Designing a nanobody against a colicin E5-related ribonuclease

The target, a bacterial colicin E5-related ribonuclease: MGGVTKRVTTQFEKKIEKQMGKRGWDKDSVNSTIESPHKTVSTRDTRWNSDGTRRDEPATAYIREDGHYVVRNDNDGTIVQISNLNKADWRSPFE

The starting nanobody, numbered sequentially along its chain: QVQLQESGGGLVQAGGSLRLSCAASGNTFDDDDMGWYRQAPGKEREFVAAIKGDDSTIYADSVKGRFTISRDNAKNTVYLQMNSLKPEDTAVYYCASAIGGYWGQGTQVTVSS

Co-folded model of the target and the binder:
Amino acid sequence: MGGVTKRVTTQFEKKIEKQMGKRGWDKDSVNSTIESPHKTVSTRDTRWNSDGTRRDEPATAYIREDGHYVVRNDNDGTIVQISNLNKADWRSPFE
Amino acid sequence: QVQLQESGGGLVQAGGSLRLSCAASGNTFDDDDMGWYRQAPGKEREFVAAIKGDDSTIYADSVKGRFTISRDNAKNTVYLQMNSLKPEDTAVYYCASAIGGYWGQGTQVTVSS
């Protein structure tokens, strides 16, 4: 599996950019994971909008061999969630 | 798949307080969007509160001023502090995350007059 699977451009919103620094990611490592994942899992983007409504859009978890991952919204390319590379007792939710 | 476990529900008198907890397996909680919904018998699930990744909070009008959502990233846990409880707050309370749309079993809150 792996490789280029979607034709959206990855979008790094301000909150995710801050989160990347805290969680040990940068744009290159996120992009590499999306381009060449160990595996992918289909999921949903269910983030809240500022008005309290909730999204329900297709998303993909791009998973590295070590289980760390990036989740990207399939429609708009925004990053929904990234795992924490800096947490020693981290466990993958996609097993 | 993220596993969400709600707890802290119970029977409480009107005017009382409860604190609900939502724990997740793995470290996917910190600075992620999380929220609470509730469902009374025969009614649709309704939004209660959410905490977004930037820690901004959103509350349904019916709970503003009485309920507070918060998180403890070290414990990978989100809380709903419920004060000044009313019988109309009686429901099963569910937490939810930015990923998936999966619901746990929920935790029952019953407010007696």
């Amino acid at each position: 599996m792996g490789g280029v699977t979607k034709r959206v451009t990855t979008q790094f919103e301000k909150k995710i950019e801050k989160q990347m620094g805290k969680r040990g990611w940068d744009k290159d490592s996120v992009n590499s994971t999306i381009e060449s994942p160990h595996k992918t899992v289909s999921t949903r983007d269910t983030r809240w909008n500022s008005d309290g409504t909730r999204r329900d859009e297709p998303a993909t978890a791009y998973i590295r061999e070590d289980g760390h991952y990036v989740v990207r919204n399939d429609n708009d390319g925004t990053i929904v969630q990234i795992s924490n590379l800096n947490k020693a007792d981290w466990r993958s939710p996609f097993e | 798949q993220v596993q969400l476990q709600e707890s802290g529900g119970g029977l409480v008198q009107a005017g009382g307080s409860l604190r609900l907890s939502c724990a997740a397996s793995g470290n996917t909680f910190d600075d992620d969007d999380m929220g609470w919904y509730r469902q009374a018998p025969g009614k649709e699930r309704e939004f209660v509160a959410a905490i977004k990744g930037d820690d901004s909070t959103i509350y349904a009008d019916s709970v503003k001023g009485r309920f507070t959502i918060s998180r403890d990233n070290a414990k990978n846990t989100v809380y709903l502090q419920m004060n000044s409880l009313k019988p109309e707050d009686t429901a099963v309370y569910y937490c939810a995350s930015a990923i998936g749309g999966y619901w746990g079993q929920g935790t029952q809150v019953t407010v007696s007059s």

Every structure and binding effect here is a computer prediction rather than a measurement.

What happens when the binder takes D32Y and I58Y together? D32, in CDR1, forms a salt bridge with target R23 and hydrogen bonds to Q19 and Q81, while I58, in CDR2, rests on target S50 and G52. The mutant scores below the starting design, which remains the parent. Y32 keeps only packing against Q81, and Y58 only against S50. Losing the aspartate's polar contacts may matter, though either replacement could be responsible.

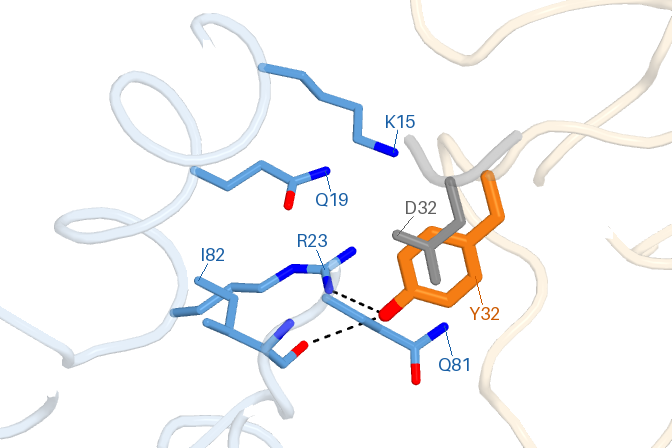
D32Y near target Q19, R23 and Q81, with the old side chain gray, the new one orange and target residues blue. Each close-up shows one of several predicted models, with close polar atoms joined by dashes; the text counts only contacts that most of the models share.

How does G100R fare, in CDR3, where the glycine pairs backbone to backbone with target R44? It is predicted to destabilize the complex. R100 keeps that bond and adds contacts with target T43 and R44, but binder Y37 and A96 lose contacts with target W48. A positive charge beside another arginine may be unfavorable.

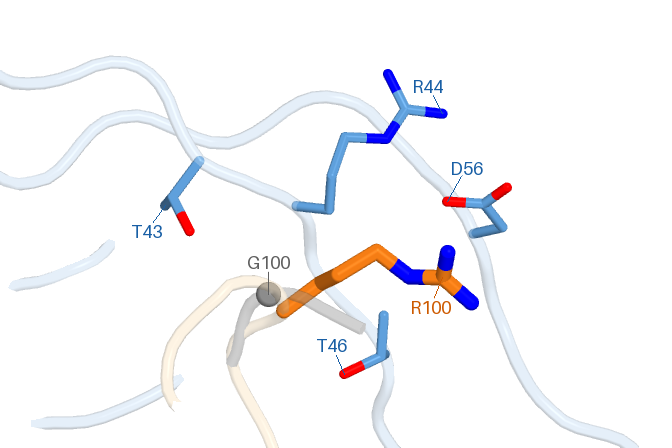
G100R beside target T43, R44 and T46.

What about G100W at the same position, combined with A96V, where the alanine touches target W48? The mutant scores about level with the parent and is not kept. V96 still meets W48. W100 gives up the R44 bond, lies against target T43, Y69, V71 and F94, and hydrogen bonds to Y69 and Q81. These gains may simply offset the lost backbone pairing.

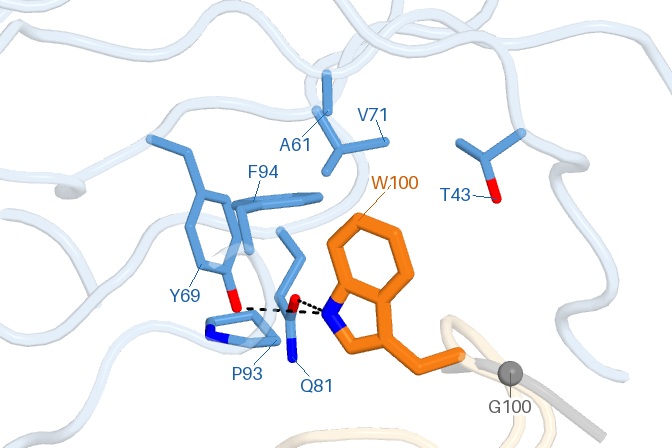
G100W among target T43, Y69, V71, Q81 and F94, with the old binder laid onto the new pose.

What does D31E do to a CDR1 residue that forms a salt bridge with target K22? This replacement is predicted to stabilize the complex, and the mutant becomes the parent. E31 keeps the bridge and adds hydrogen bonds to target Q19 and, through the backbone, K15. Binder D32 also gains a salt bridge with K15. The extra methylene probably lets the acidic loop settle better against this basic helix.

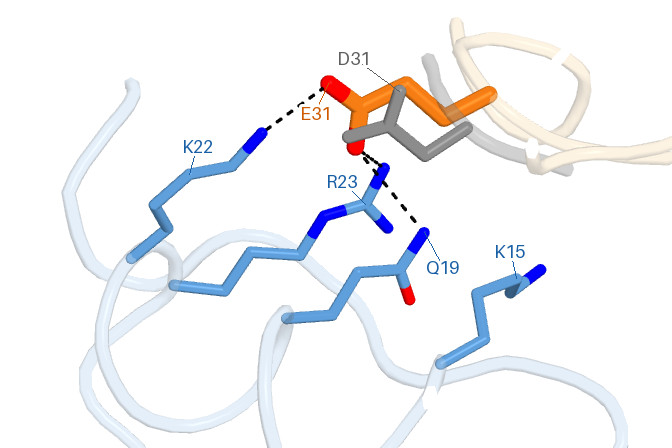
D31E facing target K15, Q19, K22 and R23.

How do A98E and I99F affect CDR3? A98 makes backbone bonds with target T46 and R47. I99 sits in a largely hydrophobic pocket formed by target T43, V71, V80, Q81 and F94. The pair scores below the parent. E98 gains a salt bridge with target K15 but approaches the like-charged D45, and F99 leaves the valines for Y69 and P93. Either charge repulsion or a poorly seated ring could explain the result.

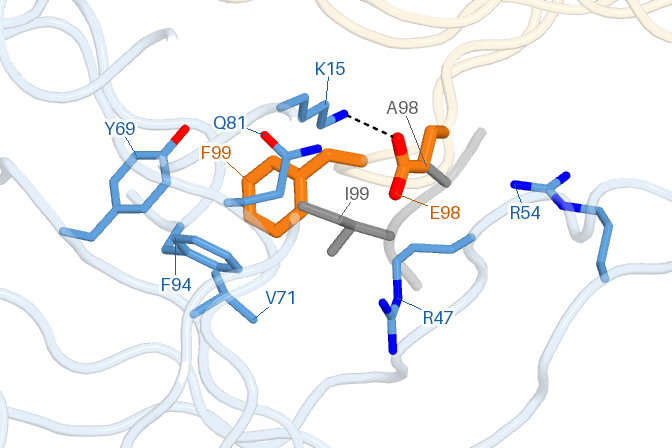
A98E and I99F near target K15, R47, Y69, V71 and F94.

What follows from S97G, given that the serine's backbone hydrogen bonds to target T46 and R54? Predicted stability is essentially unchanged, and the parent stays. G97 makes the same bonds, which suggests that the main chain does the work here.

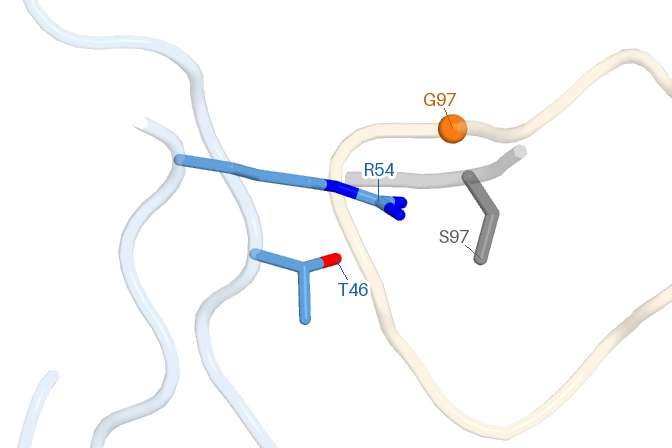
S97G beside target T46 and R54.

What is the effect of I58Q, at the isoleucine that lies on target S50 and G52? The mutant scores below the parent. Q58 hydrogen bonds to the S50 backbone but no longer covers G52. A polar bond at an exposed site must compete with water, and it may not repay the lost nonpolar packing.

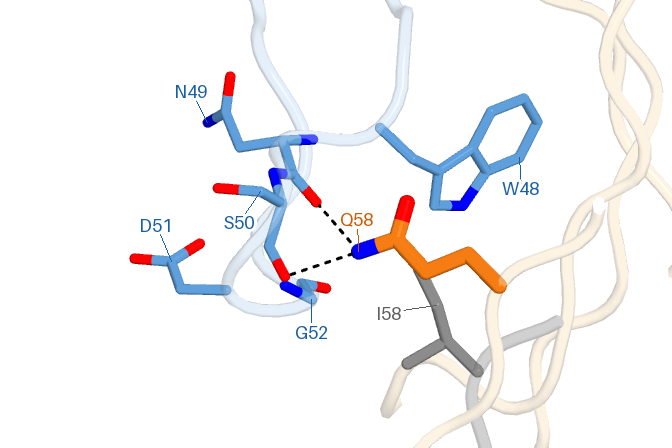
I58Q at the target loop from W48 to G52.

How does A98D fare on its own, at the alanine that touches target R47 and bonds to the T46 and R47 backbone? It is predicted to destabilize the complex severely. D98 gains a salt bridge with target K15 and a hydrogen bond to Q81, but the R47 backbone bond goes, and binder Y37 and A96 lose contacts with target W48. Confining a charged group in this tight spot probably costs more than its new partners return.

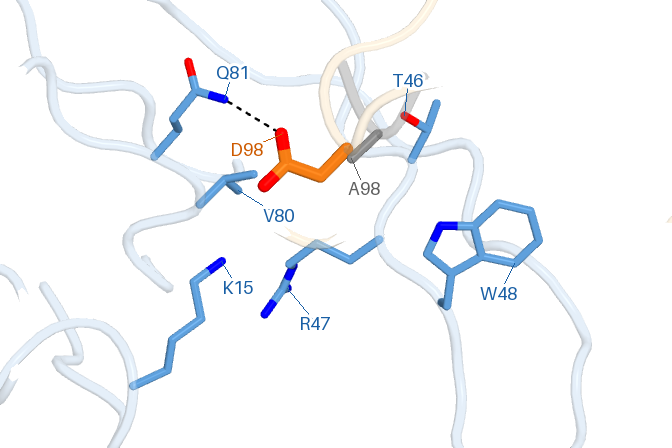
A98D among target K15, T46, R47, W48 and Q81.

What comes of T28Q with M34D, both in CDR1? T28 touches target P93 and makes a backbone bond to Q81, whereas M34 only grazes target W48. Together they score below the parent. Q28 merely brushes Q81 and W90, and D34 gains nothing. Position 34 usually points into a nanobody's core, so a charge there may strain the fold, although the two effects cannot be separated.

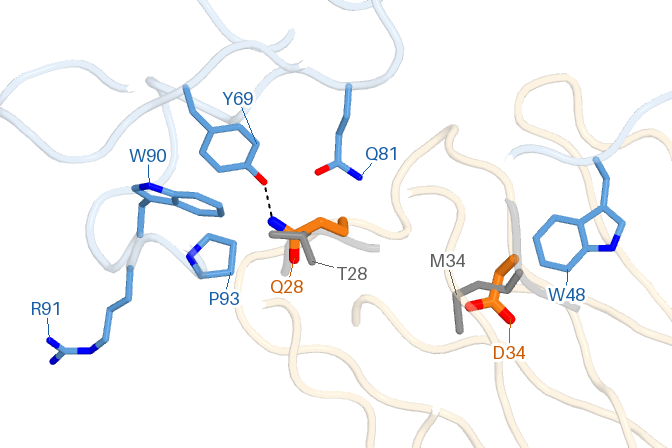
T28Q and M34D with target W48, Q81, W90 and P93.

What does A50F do in CDR2, where the alanine sits against target W48? This mutant scores far below the parent. F50 touches W48 and target G52, while binder A96 loses W48 and binder G101 loses its backbone bond to target T46. The ring probably crowds the space that receives the tryptophan.

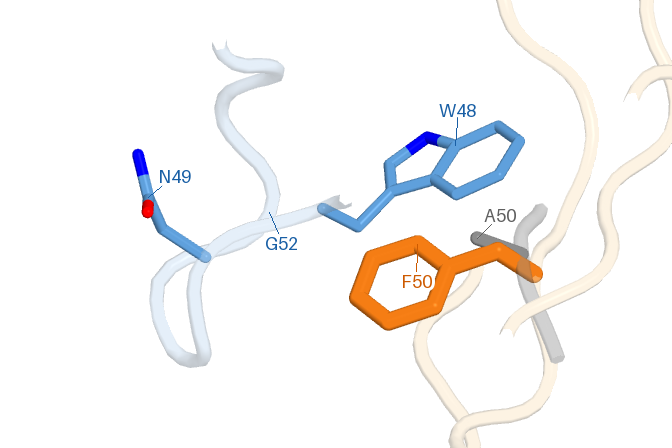
A50F next to target W48, N49 and G52.

And N27R with I99G? Binder N27 makes only glancing contact with target K87, W90 and R91, while I99 fills the pocket at target V71, V80 and F94. Severe destabilization is predicted. The mutant has no reliable modelled pose, so its contacts cannot be read. Emptying the pocket is a plausible cause, but an arginine near basic target residues could contribute too.

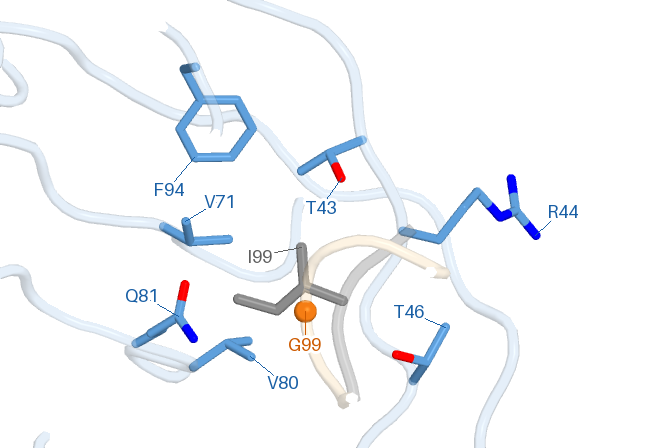
I99G at the site of target T43, V71, V80, Q81 and F94.

How does the binder respond to E31D plus G101P? E31 engages target K15, Q19 and K22, and G101, in CDR3, makes a backbone bond to target T46. The result scores below the parent. D31 retains only the K22 bridge. P101, which has no backbone NH, loses the T46 bond and leans on target R44. The shorter acid likely accounts for some of the drop, given the earlier comparison at this position.

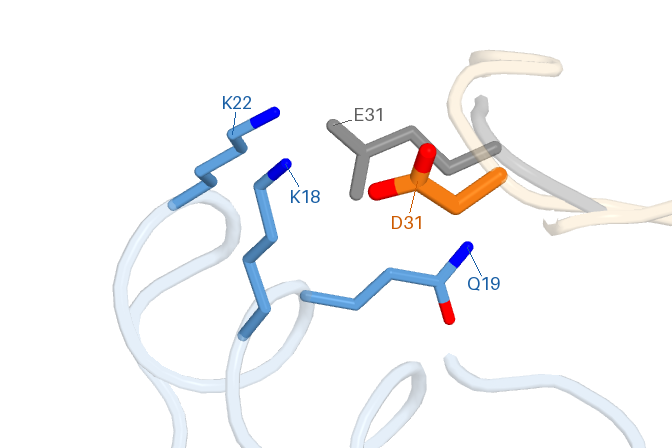
E31D near target K18, Q19 and K22, with the old binder laid onto the new pose.

What happens with D33T, where the CDR1 aspartate lies against target R47 and W48 and hydrogen bonds to the W48 backbone? The mutant falls far below the parent in score, and no dependable pose emerges. Threonine is neutral and branches close to the main chain, so it may lack the charge or the shape that this site favors.

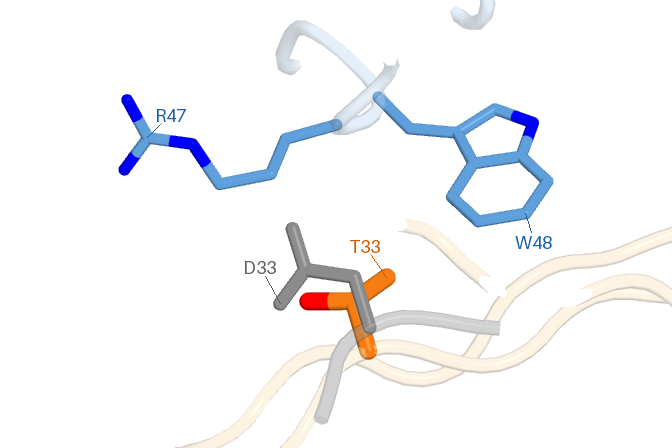
D33T beside target R47 and W48.

What do I58F and G101L do together? I58 covers target S50 and G52, and G101 supplies a backbone bond to target T46. They are predicted to destabilize the complex. F58 keeps its neighbors and adds target D51, but L101 loses the T46 bond and hardly reaches R44, and binder I99 slips off target V80. Disturbance of CDR3 may be the cause, although the phenylalanine cannot be cleared.

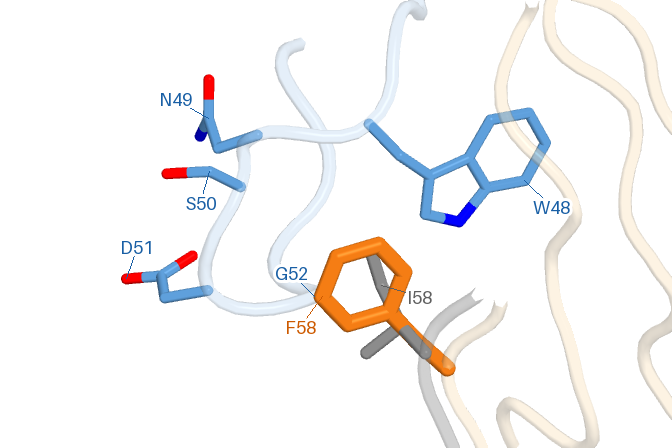
I58F along target S50, D51 and G52.

How does T28V fare alongside D33E? T28 contacts target Q81 and P93, and D33 holds target R47 and W48. The mutant scores above the parent and takes its place, carrying both replacements forward. V28 only skims Q81 and W90, while E33 makes the same contacts as the aspartate. The contacts do not explain the gain. A longer acid may sit more comfortably by R47, but neither replacement is tested alone.

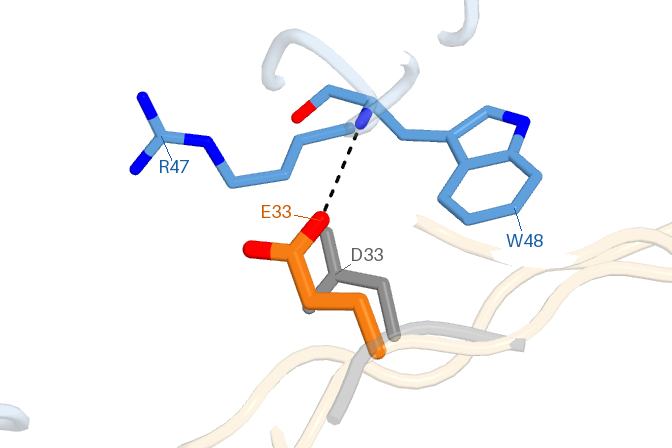
D33E beside target R47 and W48.

What is the effect of I99L with G100T? I99 packs against target V71, V80, Q81 and F94, and G100 pairs with the target R44 backbone. The prediction is a strongly destabilized complex. L99 touches only Q81 and P93, and T100 finds no lasting partner. Leucine's different branching, the loss of glycine's flexibility, or both may pull CDR3 out of position.

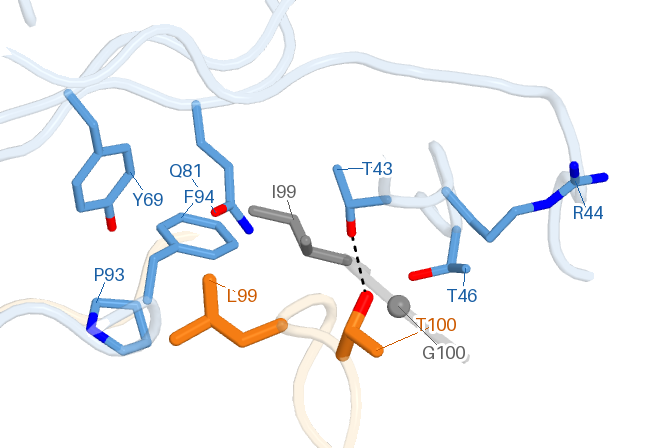
I99L and G100T near target R44, T46, Q81, P93 and F94.

What about A98T with I99Y, where the alanine pairs with the target T46 backbone and touches R47, and the isoleucine occupies the hydrophobic pocket? This pair scores far below the parent. T98 touches target W48 but loses R47 and part of its bonding to T46, and Y99 meets only Q81. Binder S97 and G100 lose backbone bonds as well, suggesting that the loop cannot hold this added bulk in its usual place.

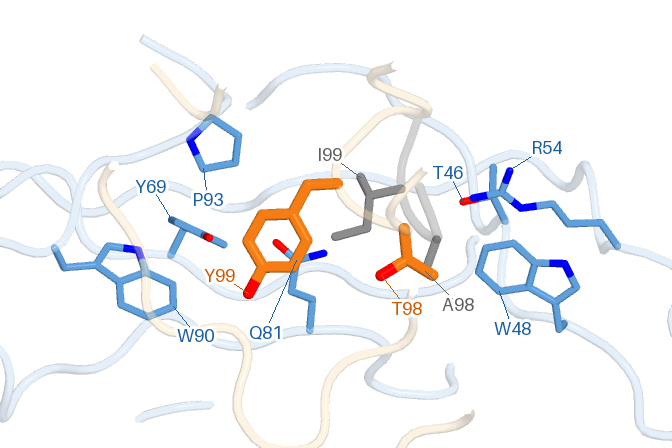
I99Y and A98T near target T46, W48, Y69 and Q81.

How do V28Y and I99M compare with the parent? V28 has only slight contact with target Q81 and W90, while I99 fills the pocket and makes a backbone bond to target T46. The combination is predicted to stabilize the complex and becomes the new parent. Y28 lies against target W90 and R91 and makes a backbone bond to Q81. M99 loses the T46 bond but keeps V71, V80, Q81 and F94. The ring's added packing and methionine's flexible fit could each contribute.

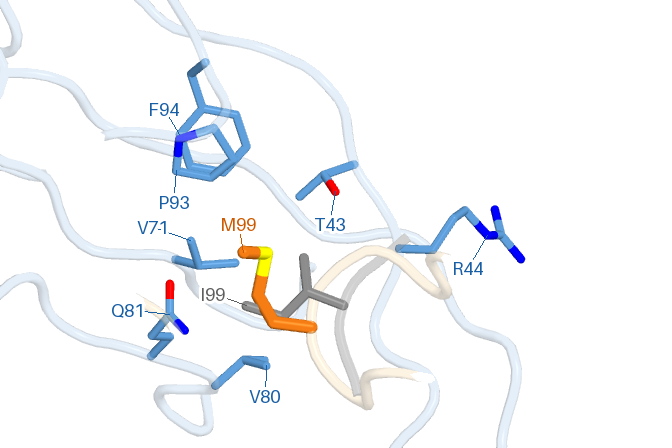
I99M among target V71, V80, Q81 and F94.

What happens with E31D and M99I? E31 engages target K15 and K22, and M99 packs against target V71, V80, Q81 and F94. The mutant scores below the parent and is set aside. D31 keeps both partners. I99 regains target T43 and the T46 bond but loses F94, and binder Y28 comes off target W90. The drop fits the earlier preference for glutamate at 31, so it does not establish that methionine is better than isoleucine.

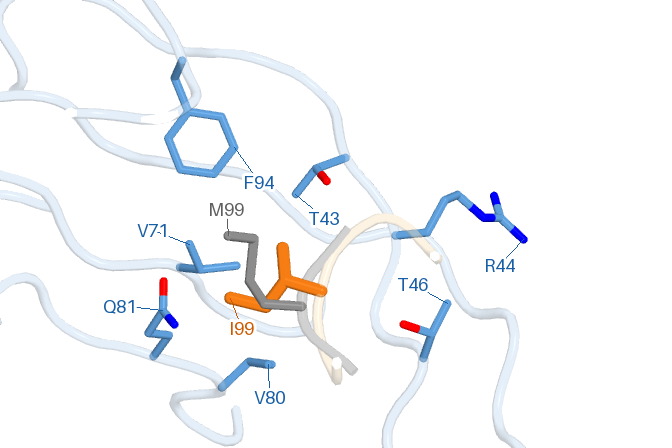
M99I among target T43, T46, V71, V80 and F94.

The best design carries T28Y, D31E, D33E and I99M. It scores far above the starting nanobody, with a confidently predicted interface: QVQLQESGGGLVQAGGSLRLSCAASGNYFDEDEMGWYRQAPGKEREFVAAIKGDDSTIYADSVKGRFTISRDNAKNTVYLQMNSLKPEDTAVYYCASAMGGYWGQGTQVTVSS

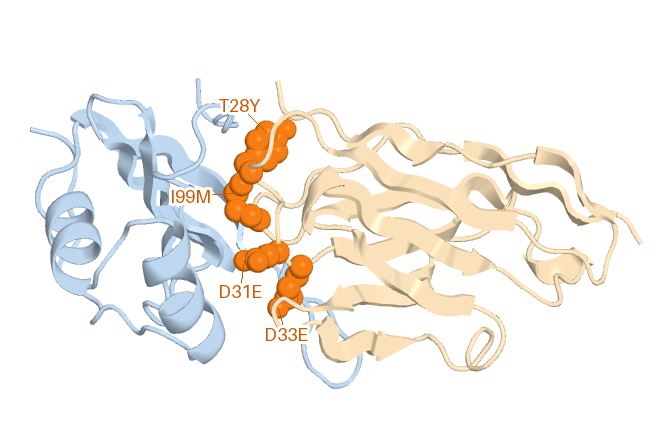
The whole final complex, with the target pale blue, the binder pale orange and side chains that differ from the start as orange spheres.

The predictions favor a binder that cradles target W48, using Y37, F47, a small A50, and E33 and K52 bonded to the tryptophan's backbone. They favor acidic side chains in CDR1, particularly glutamate at 31 facing target K15 and K22 and an acid at 33 beside target R47. Isoleucine suits binder position 58, over target S50 and G52, and tyrosine at 28 can cover target W90 and R91.

In CDR3, the modelled interface rests on backbone bonds to target R44, T46 and R54, with small residues at binder positions 97, 98 and 100. Methionine or isoleucine at 99 fills the pocket at target V71, V80 and F94. Mutants with glycine, leucine or an aromatic ring at 99 all score lower, though each carries a second replacement, as do those that alter G101. The clearest things to avoid are threonine at 33, phenylalanine at 50 and aspartate at 98, followed by glutamine at 58 and arginine at 100. An added salt bridge or hydrogen bond brings no predicted benefit when it comes at the expense of the surrounding fit.